# Side-chain changes in a minibinder against cyanophage Pam3 gp18

A phenylalanine on a loop, with an arginine beside it, is the most distinctive residue of this site on the target, the cyanophage baseplate Pam3 plug gp18 domain-containing protein.

Target sequence: MLYLPIDKGLIPYTFQTTIGGEDFEFTVKYNARFDFFTMDISKNGQKVMNGDKIVYGRALFETIPDDAAIPKYPITPLSLSGPVERVGWKELSVNVFLVIGDPNG

Starting minibinder, 82 residues: QEEDYGEVLKKLRNQFKAAMKKGDLKKAKAILYNFVKRYEPDTIEDVKEATTKEDFEDLFDDIEERMGSLVEIQRKRRRRAQ

Backbone model:
Amino acid sequence: MLYLPIDKGLIPYTFQTTIGGEDFEFTVKYNARFDFFTMDISKNGQKVMNGDKIVYGRALFETIPDDAAIPKYPITPLSLSGPVERVGWKELSVNVFLVIGDPNG
Amino acid sequence: QEEDYGEVLKKLRNQFKAAMKKGDLKKAKAILYNFVKRYEPDTIEDVKEATTKEDFEDLFDDIEERMGSLVEIQRKRRRRAQ
Repeated sequence: MLYLPIDKGLIPYTFQTTIGGEDFEFTVKYNARFDFFTMDISKNGQKVMNGDKIVYGRALFETIPDDAAIPKYPITPLSLSGPVERVGWKELSVNVFLVIGDPNG
Repeated sequence: QEEDYGEVLKKLRNQFKAAMKKGDLKKAKAILYNFVKRYEPDTIEDVKEATTKEDFEDLFDDIEERMGSLVEIQRKRRRRAQ
């Protein structure tokens, strides 16, 4: 299972990764007031989207219609132990991971 | 026909800021709730839980950041189509 590793102790932080042969820059942030995470995405040094909410079972950046601006493989928060209602501090990098690729094939 | 996200965000901002300026937190909550019910269902529970001025300001700022990005994406796409 391929996933984006997130170190909660470093949040907020920016990291670069290669997905499907393309380089992206991500910034992960945490809203402690409401206990949710967001992700910013940049490609080629240009911001594409800020503050996309990390929601269980929803592919990141799915609201962006330009597929050339986002990774060619979906990144979906998924649980190793079945569905959960939220992706908060207690869930992320514990039993919920940002899975790269279509989990259903 | 695709909605103009710039006009949607402008309307939200004007209504929310006006309610907050008057201190009308009940109206501010209703404005955010109606917005997220239509455009961001995954944020409904956060709006329901919000009670303080700071809660509503935080949620609005969070929503505005995402919507601002969608506005820019839509604007760029429309320029390419011209």

Every structure and outcome here reflects a computational view of the interface, and none comes from a laboratory measurement.

In the starting design, binder helices 3 and 4 and the loop between them gather around target F34. Helix 4 continues past target M49 toward target P65 and D66. Each mutant is made from the incumbent, the best design so far, and compared with it. Mutations are always in the binder, and target residues are marked as such.

1. D42I+E65D scores about level with the starting design, which remains the incumbent. On helix 3, D42 forms a salt bridge with target R58, touches target V55 and makes a backbone hydrogen bond to target K53. Isoleucine only packs against these residues, while nearby T43 gains a hydrogen bond to target K53. On helix 4, the shorter D65 keeps the salt bridge to target K29 but loses contact with target N50. Gains and losses may cancel.

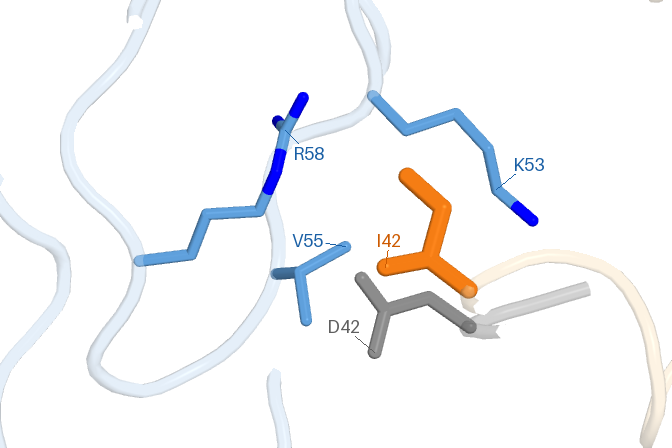
D42I with target K53, V55 and R58, showing the old side chain in gray, the new one in orange and target residues in blue. These views use one predicted model apiece and draw its polar contacts as dashes; the text counts only contacts that most of the models share.

2. L59E is predicted to be severely damaging. The helix 4 leucine lies against target F34, and with glutamate there the binder cannot be placed reliably. A likely reason is the cost of stripping water from a carboxylate to set it against a nonpolar ring.

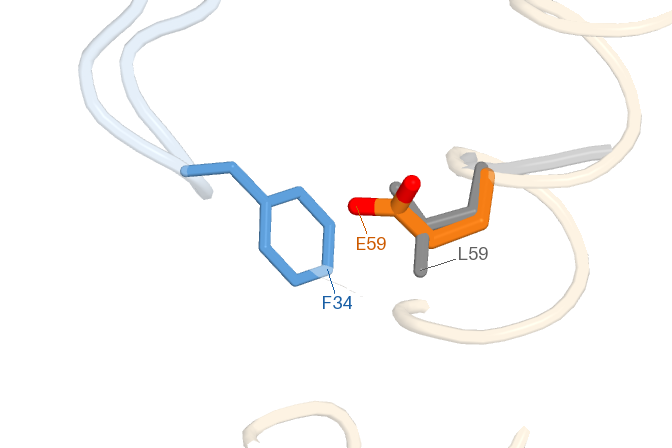
L59E laid onto the earlier design's pose, beside target F34.

3. D42W scores above the incumbent and replaces it. Tryptophan gives up the salt bridge and backbone hydrogen bond of aspartate, but rests against target V55 and R58 and extends to target T63. The broad indole probably covers enough surface to repay the lost polar bonds, where the smaller isoleucine may not.

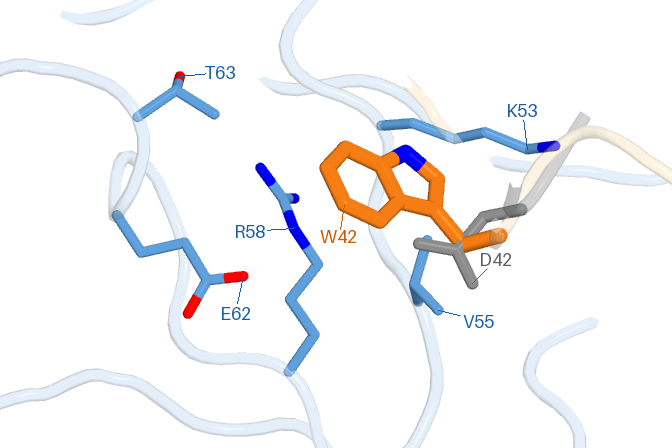
D42W with target K53, V55, R58, E62 and T63.

4. S69I is expected to reduce affinity. This helix 4 serine touches target M49 and hydrogen-bonds to the backbone of target N50. Isoleucine contacts both, along with target K47, but has no hydroxyl to make the bond. D62 also leaves target F36, and E65 loses its salt bridge. The added bulk seems a poor trade for a small polar group.

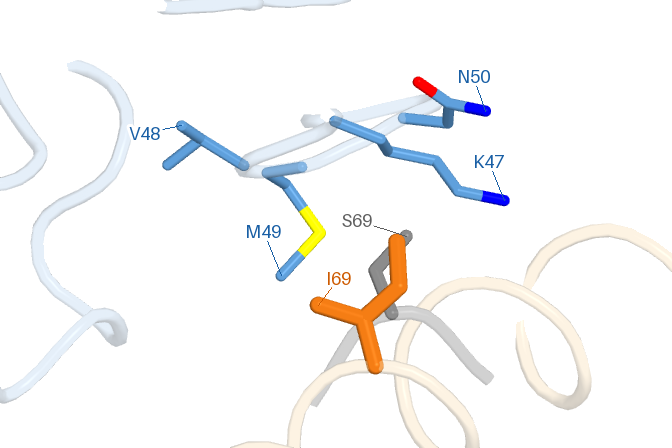
S69I with target K47, V48, M49 and N50.

5. With W42Q, predicted binding is weaker. Glutamine recovers the backbone hydrogen bond to target K53 and still meets target V55, but no longer covers target R58 or T63. This supports the inference that tryptophan's advantage lies in its breadth.

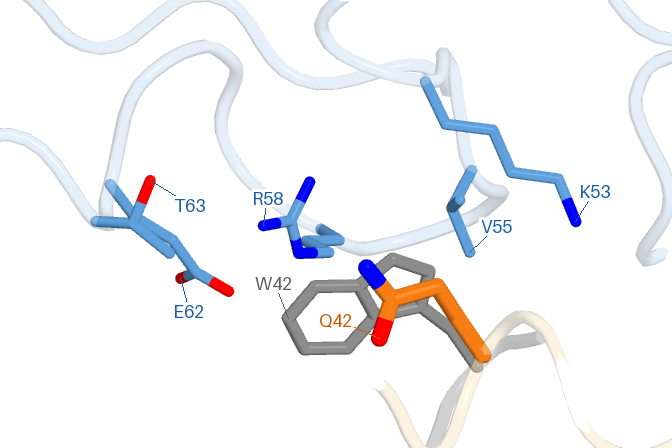
W42Q with target K53, V55, R58, E62 and T63.

6. A50Q scores far below the incumbent. Both side chains touch target F34 from the loop between the helices, but in the mutant D46 loses its own contact with that ring. A longer, polar residue may disturb a close fit around the phenylalanine.

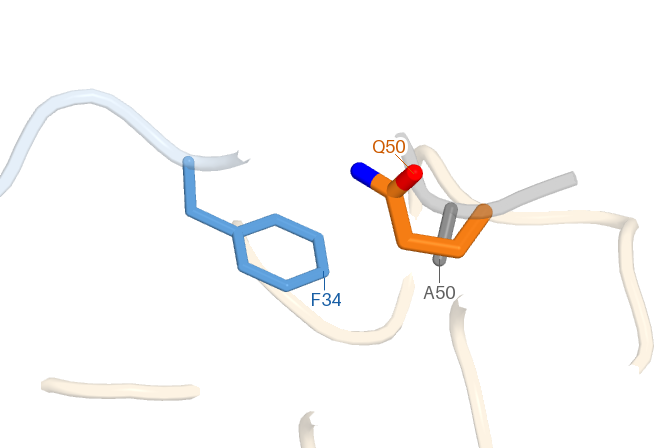
A50Q beside target F34.

7. The A50G+L59F mutant is much less likely to bind, by the model. Glycine makes no lasting contact with the target, although F59 still meets target F34, and D58 loses its salt bridge to target R33. The missing methyl, a more flexible loop or the larger ring at 59 could each be responsible.

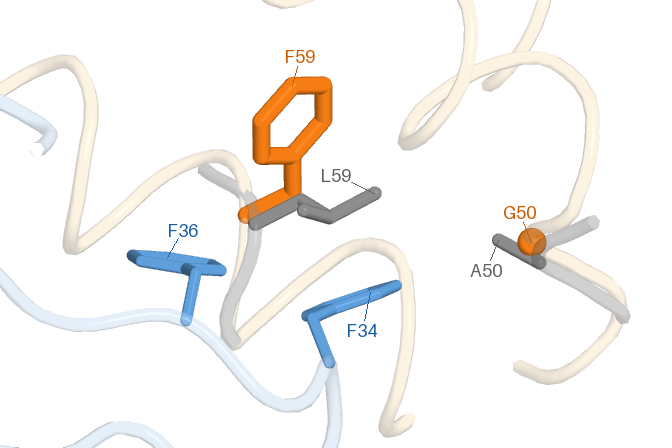
L59F and A50G with target F34 and F36.

8. D46P+L70F is expected to reduce affinity sharply. In the incumbent, D46 on helix 3 touches target F34 and pairs with target K53, while L70 on helix 4 lies against target M49 and T63. The mutant has no dependable bound arrangement. Proline removes a charge and tends to break helices, making it the natural suspect, but an effect of F70 cannot be excluded.

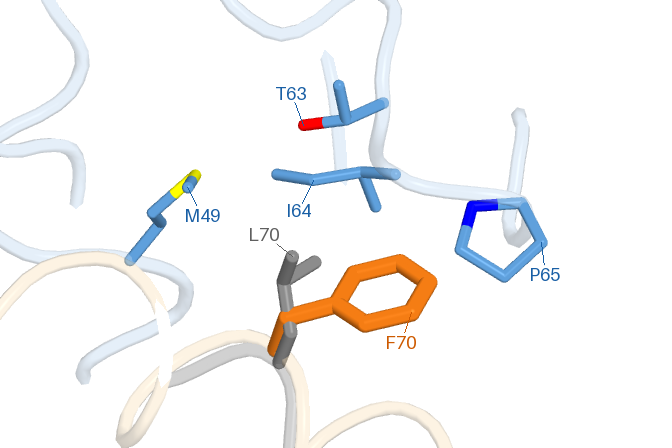
L70F laid onto the earlier design's pose, with target M49, T63, I64 and P65.

9. E54D is predicted to be tolerated, but brings no clear gain and is not kept. Either acid only grazes target R33 from helix 4, so shortening the side chain changes little at the interface.

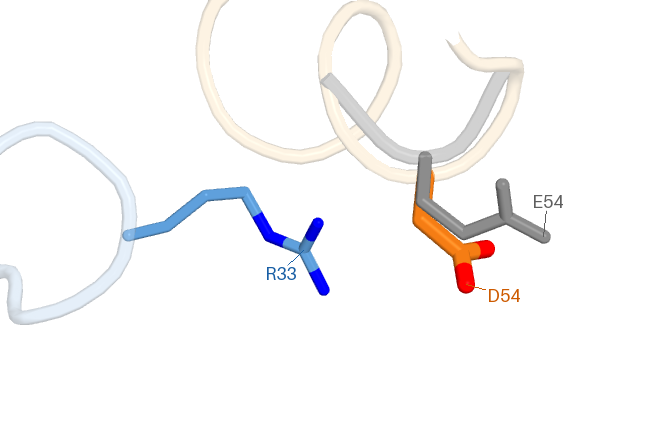
E54D beside target R33.

10. For A50F+L70N, predicted binding is much weaker. F50 still touches target F34, but the binder shifts: D46 and D55 leave that ring, and D58 loses its hydrogen bond to target N31. N70 exchanges leucine's nonpolar contacts for a hydrogen bond to the backbone of target N50, and S69 and Q74 also gain hydrogen bonds. These apparently fail to offset the losses, though neither mutation can be blamed alone.

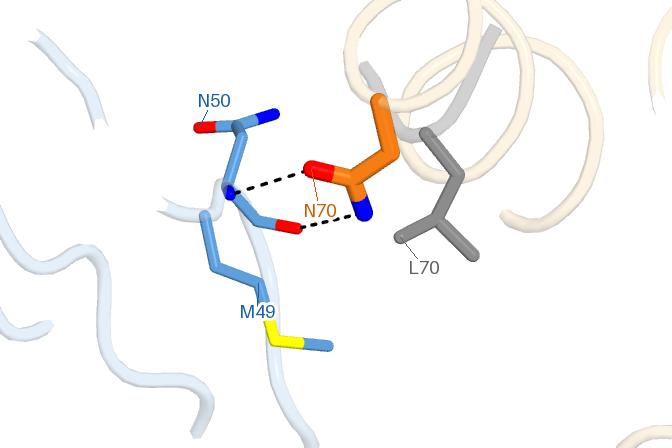
L70N with target M49 and N50, the old binder laid onto the new pose.

11. E65M scores about the same as the incumbent and is set aside. Glutamate pairs with target K29 but also sits near the negative charge of target D40. Methionine simply lies against target N50 and G51. Losing an attraction and a repulsion together may leave the balance unchanged.

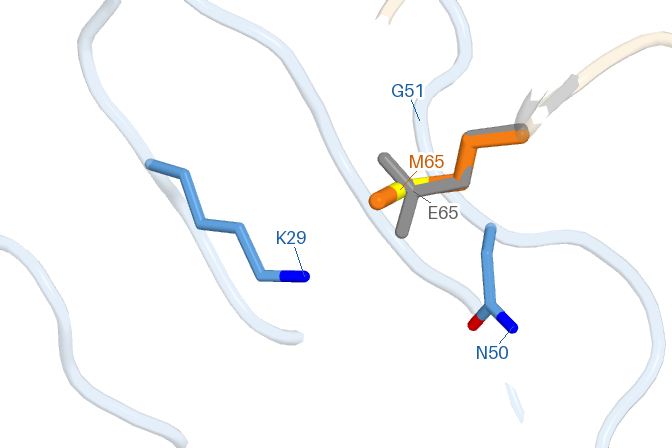
E65M with target K29, N50 and G51.

12. D46M is predicted to be highly damaging. Aspartate contacts target F34 and forms a salt bridge with target K53, whereas the methionine mutant yields no trustworthy complex. Since methionine suits helices, the result suggests a need for the short, charged side chain itself.

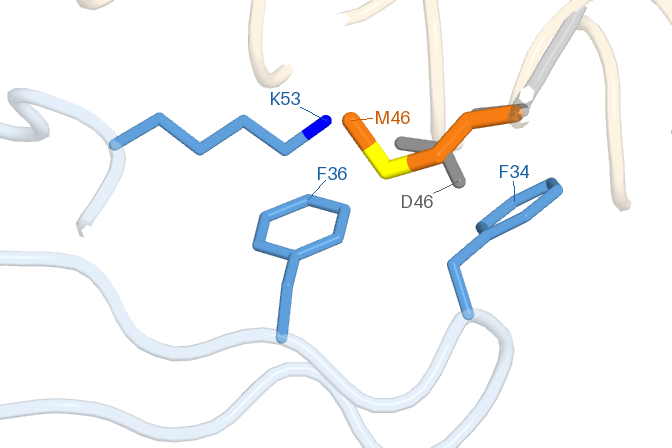
D46M laid onto the earlier design's pose, with target F34, F36 and K53.

13. D58Y scores far below the incumbent. From helix 4, aspartate hydrogen-bonds to target N31, pairs with target R33 and touches target F34. Tyrosine retains only packing against the arginine. Either the lost bonds or the added bulk could matter, and this mutant alone cannot distinguish them.

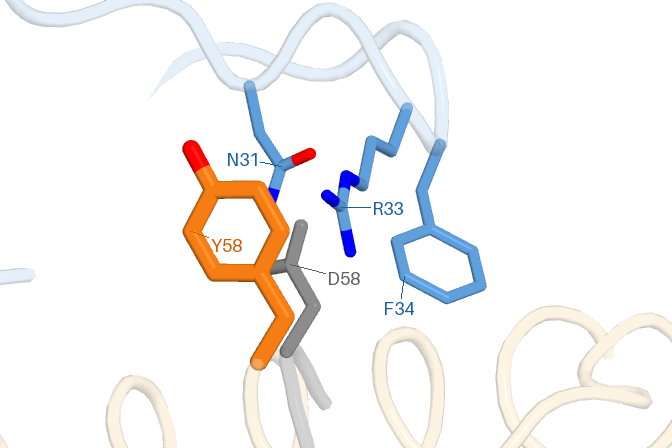
D58Y with target N31, R33 and F34.

14. D55A is expected to reduce affinity greatly. This helix 4 aspartate forms a salt bridge with target R33 and leans on target F34. Alanine holds neither contact, and the binder moves on the target, which suggests that D55 helps fix its position.

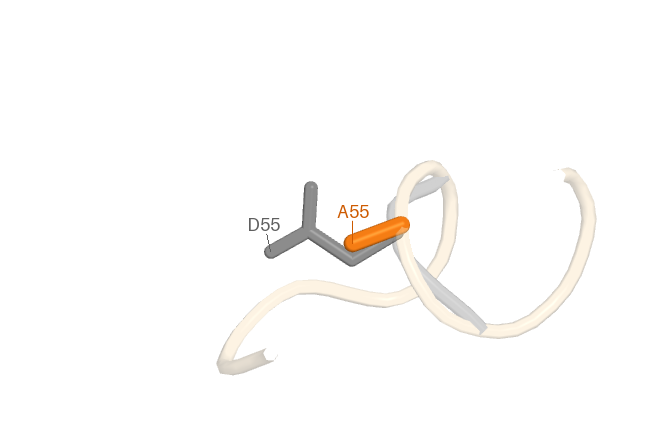
D55A, with the old binder laid onto the new pose.

15. R66E makes the design far less likely to bind, by the model. The helix 4 arginine lies against target G51 and donates a hydrogen bond to its backbone. With glutamate, no convincing placement emerges. A carboxylate cannot donate that bond and may also be repelled by target D52 next door.

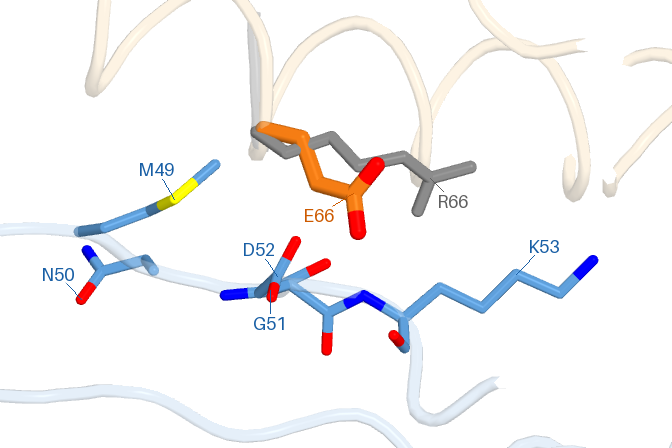
R66E laid onto the earlier design's pose, with target M49, N50, G51, D52 and K53.

16. T43Y+D62N is predicted to be advantageous, and both mutations join W42 in the new incumbent. On helix 3, threonine hardly reaches target K53, whereas tyrosine packs against it and target F36. On helix 4, N62 keeps aspartate's contact with target F36 without the charge. Elsewhere, W42 gains a backbone hydrogen bond to target K53, and D58 loses its salt bridge. Fuller, uncharged cover for target F36 is a plausible explanation, but the two contributions are not separated.

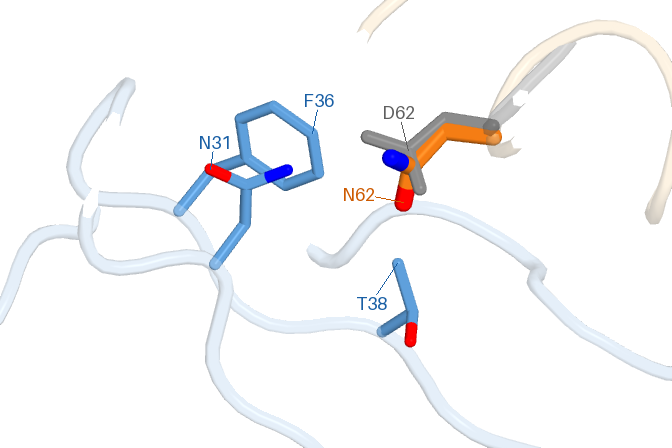
D62N with target N31, F36 and T38.

17. Y43L leaves predicted binding about unchanged, so tyrosine stays. Leucine keeps the contact with target F36 but not with target K53, and N62 trades its contact with target F36 for a hydrogen bond to the backbone of target G51. An aromatic ring appears unnecessary at 43.

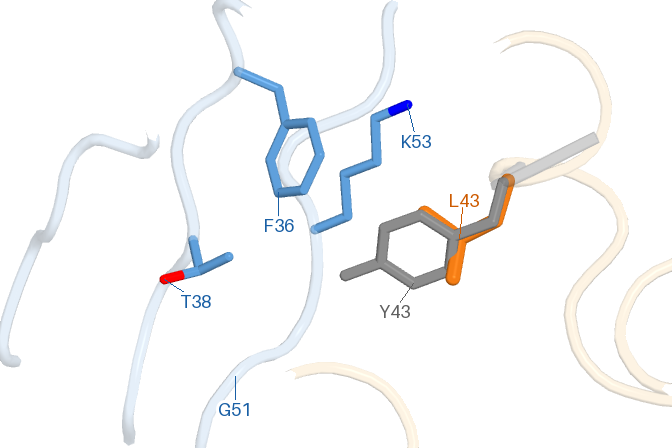
Y43L with target F36, T38, G51 and K53.

18. E65Q+R77Q scores on a par with the incumbent and is not carried forward. Q65 still touches target N50 but loses both the attraction to target K29 and the repulsion from target D40, as methionine does. Farther along helix 4, Q77 meets target P65 just as arginine does. Neither charge seems essential.

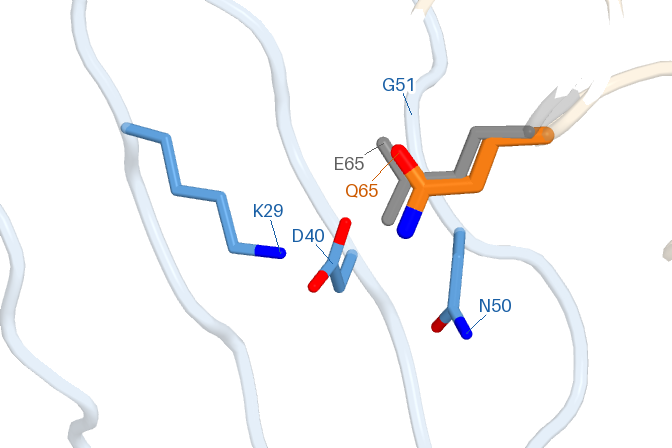
E65Q with target K29, D40, N50 and G51.

19. D58A is predicted to be tolerated, and the incumbent stands. Alanine gives up the hydrogen bond to target N31 and only brushes target R33 and F34. Meanwhile N62 gains a hydrogen bond to target N31, and L59 reaches target F36. The contrast with D58Y may mean that bulk is the problem at 58. The backgrounds differ, however: here the salt bridge is already absent, and N62 may compensate.

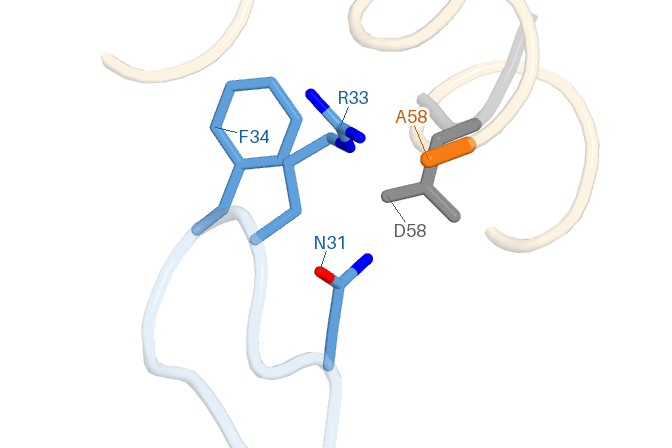
D58A with target N31, R33 and F34.

The best design overall is D42W+T43Y+D62N, which scores above the starting design and has a confidently modelled interface.

Final sequence: QEEDYGEVLKKLRNQFKAAMKKGDLKKAKAILYNFVKRYEPWYIEDVKEATTKEDFEDLFDNIEERMGSLVEIQRKRRRRAQ

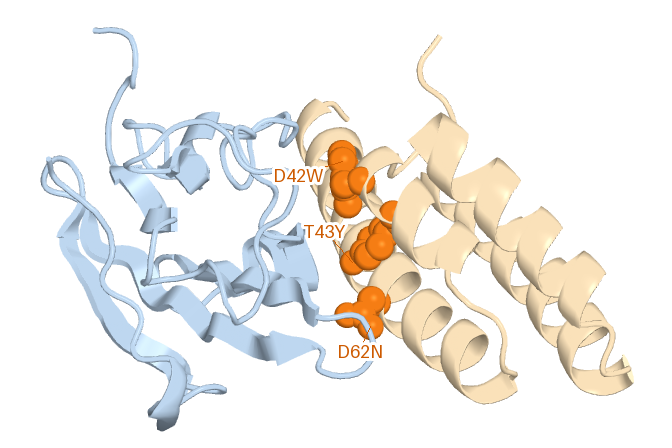
The whole final complex, with the target in pale blue, the binder in pale orange and side chains that differ from the start as orange spheres.

The predictions favor a close fit around target F34, with alanine at binder position 50 and leucine at 59, flanked by aspartates at 46 and 55 that pair with target K53 and R33, respectively. Along helix 4 they favor arginine at 66 and a small hydrogen-bonding serine at 69. Leucine remains the choice at 70, although it is changed only in double mutants. Predicted gains come from a broad aromatic at 42, over target V55 and R58, and from tyrosine at 43 together with neutral asparagine at 62, beside target F36. Leucine serves about as well at 43.

Positions 54, 65 and 77 accept the substitutions tried, and 58 accepts alanine in the final background. The predictions disfavor enlarging residue 50, placing a bulky ring at 58 or a branched hydrophobe at 69, introducing a negative charge at 59 or 66, and removing the aspartate at 46 or 55.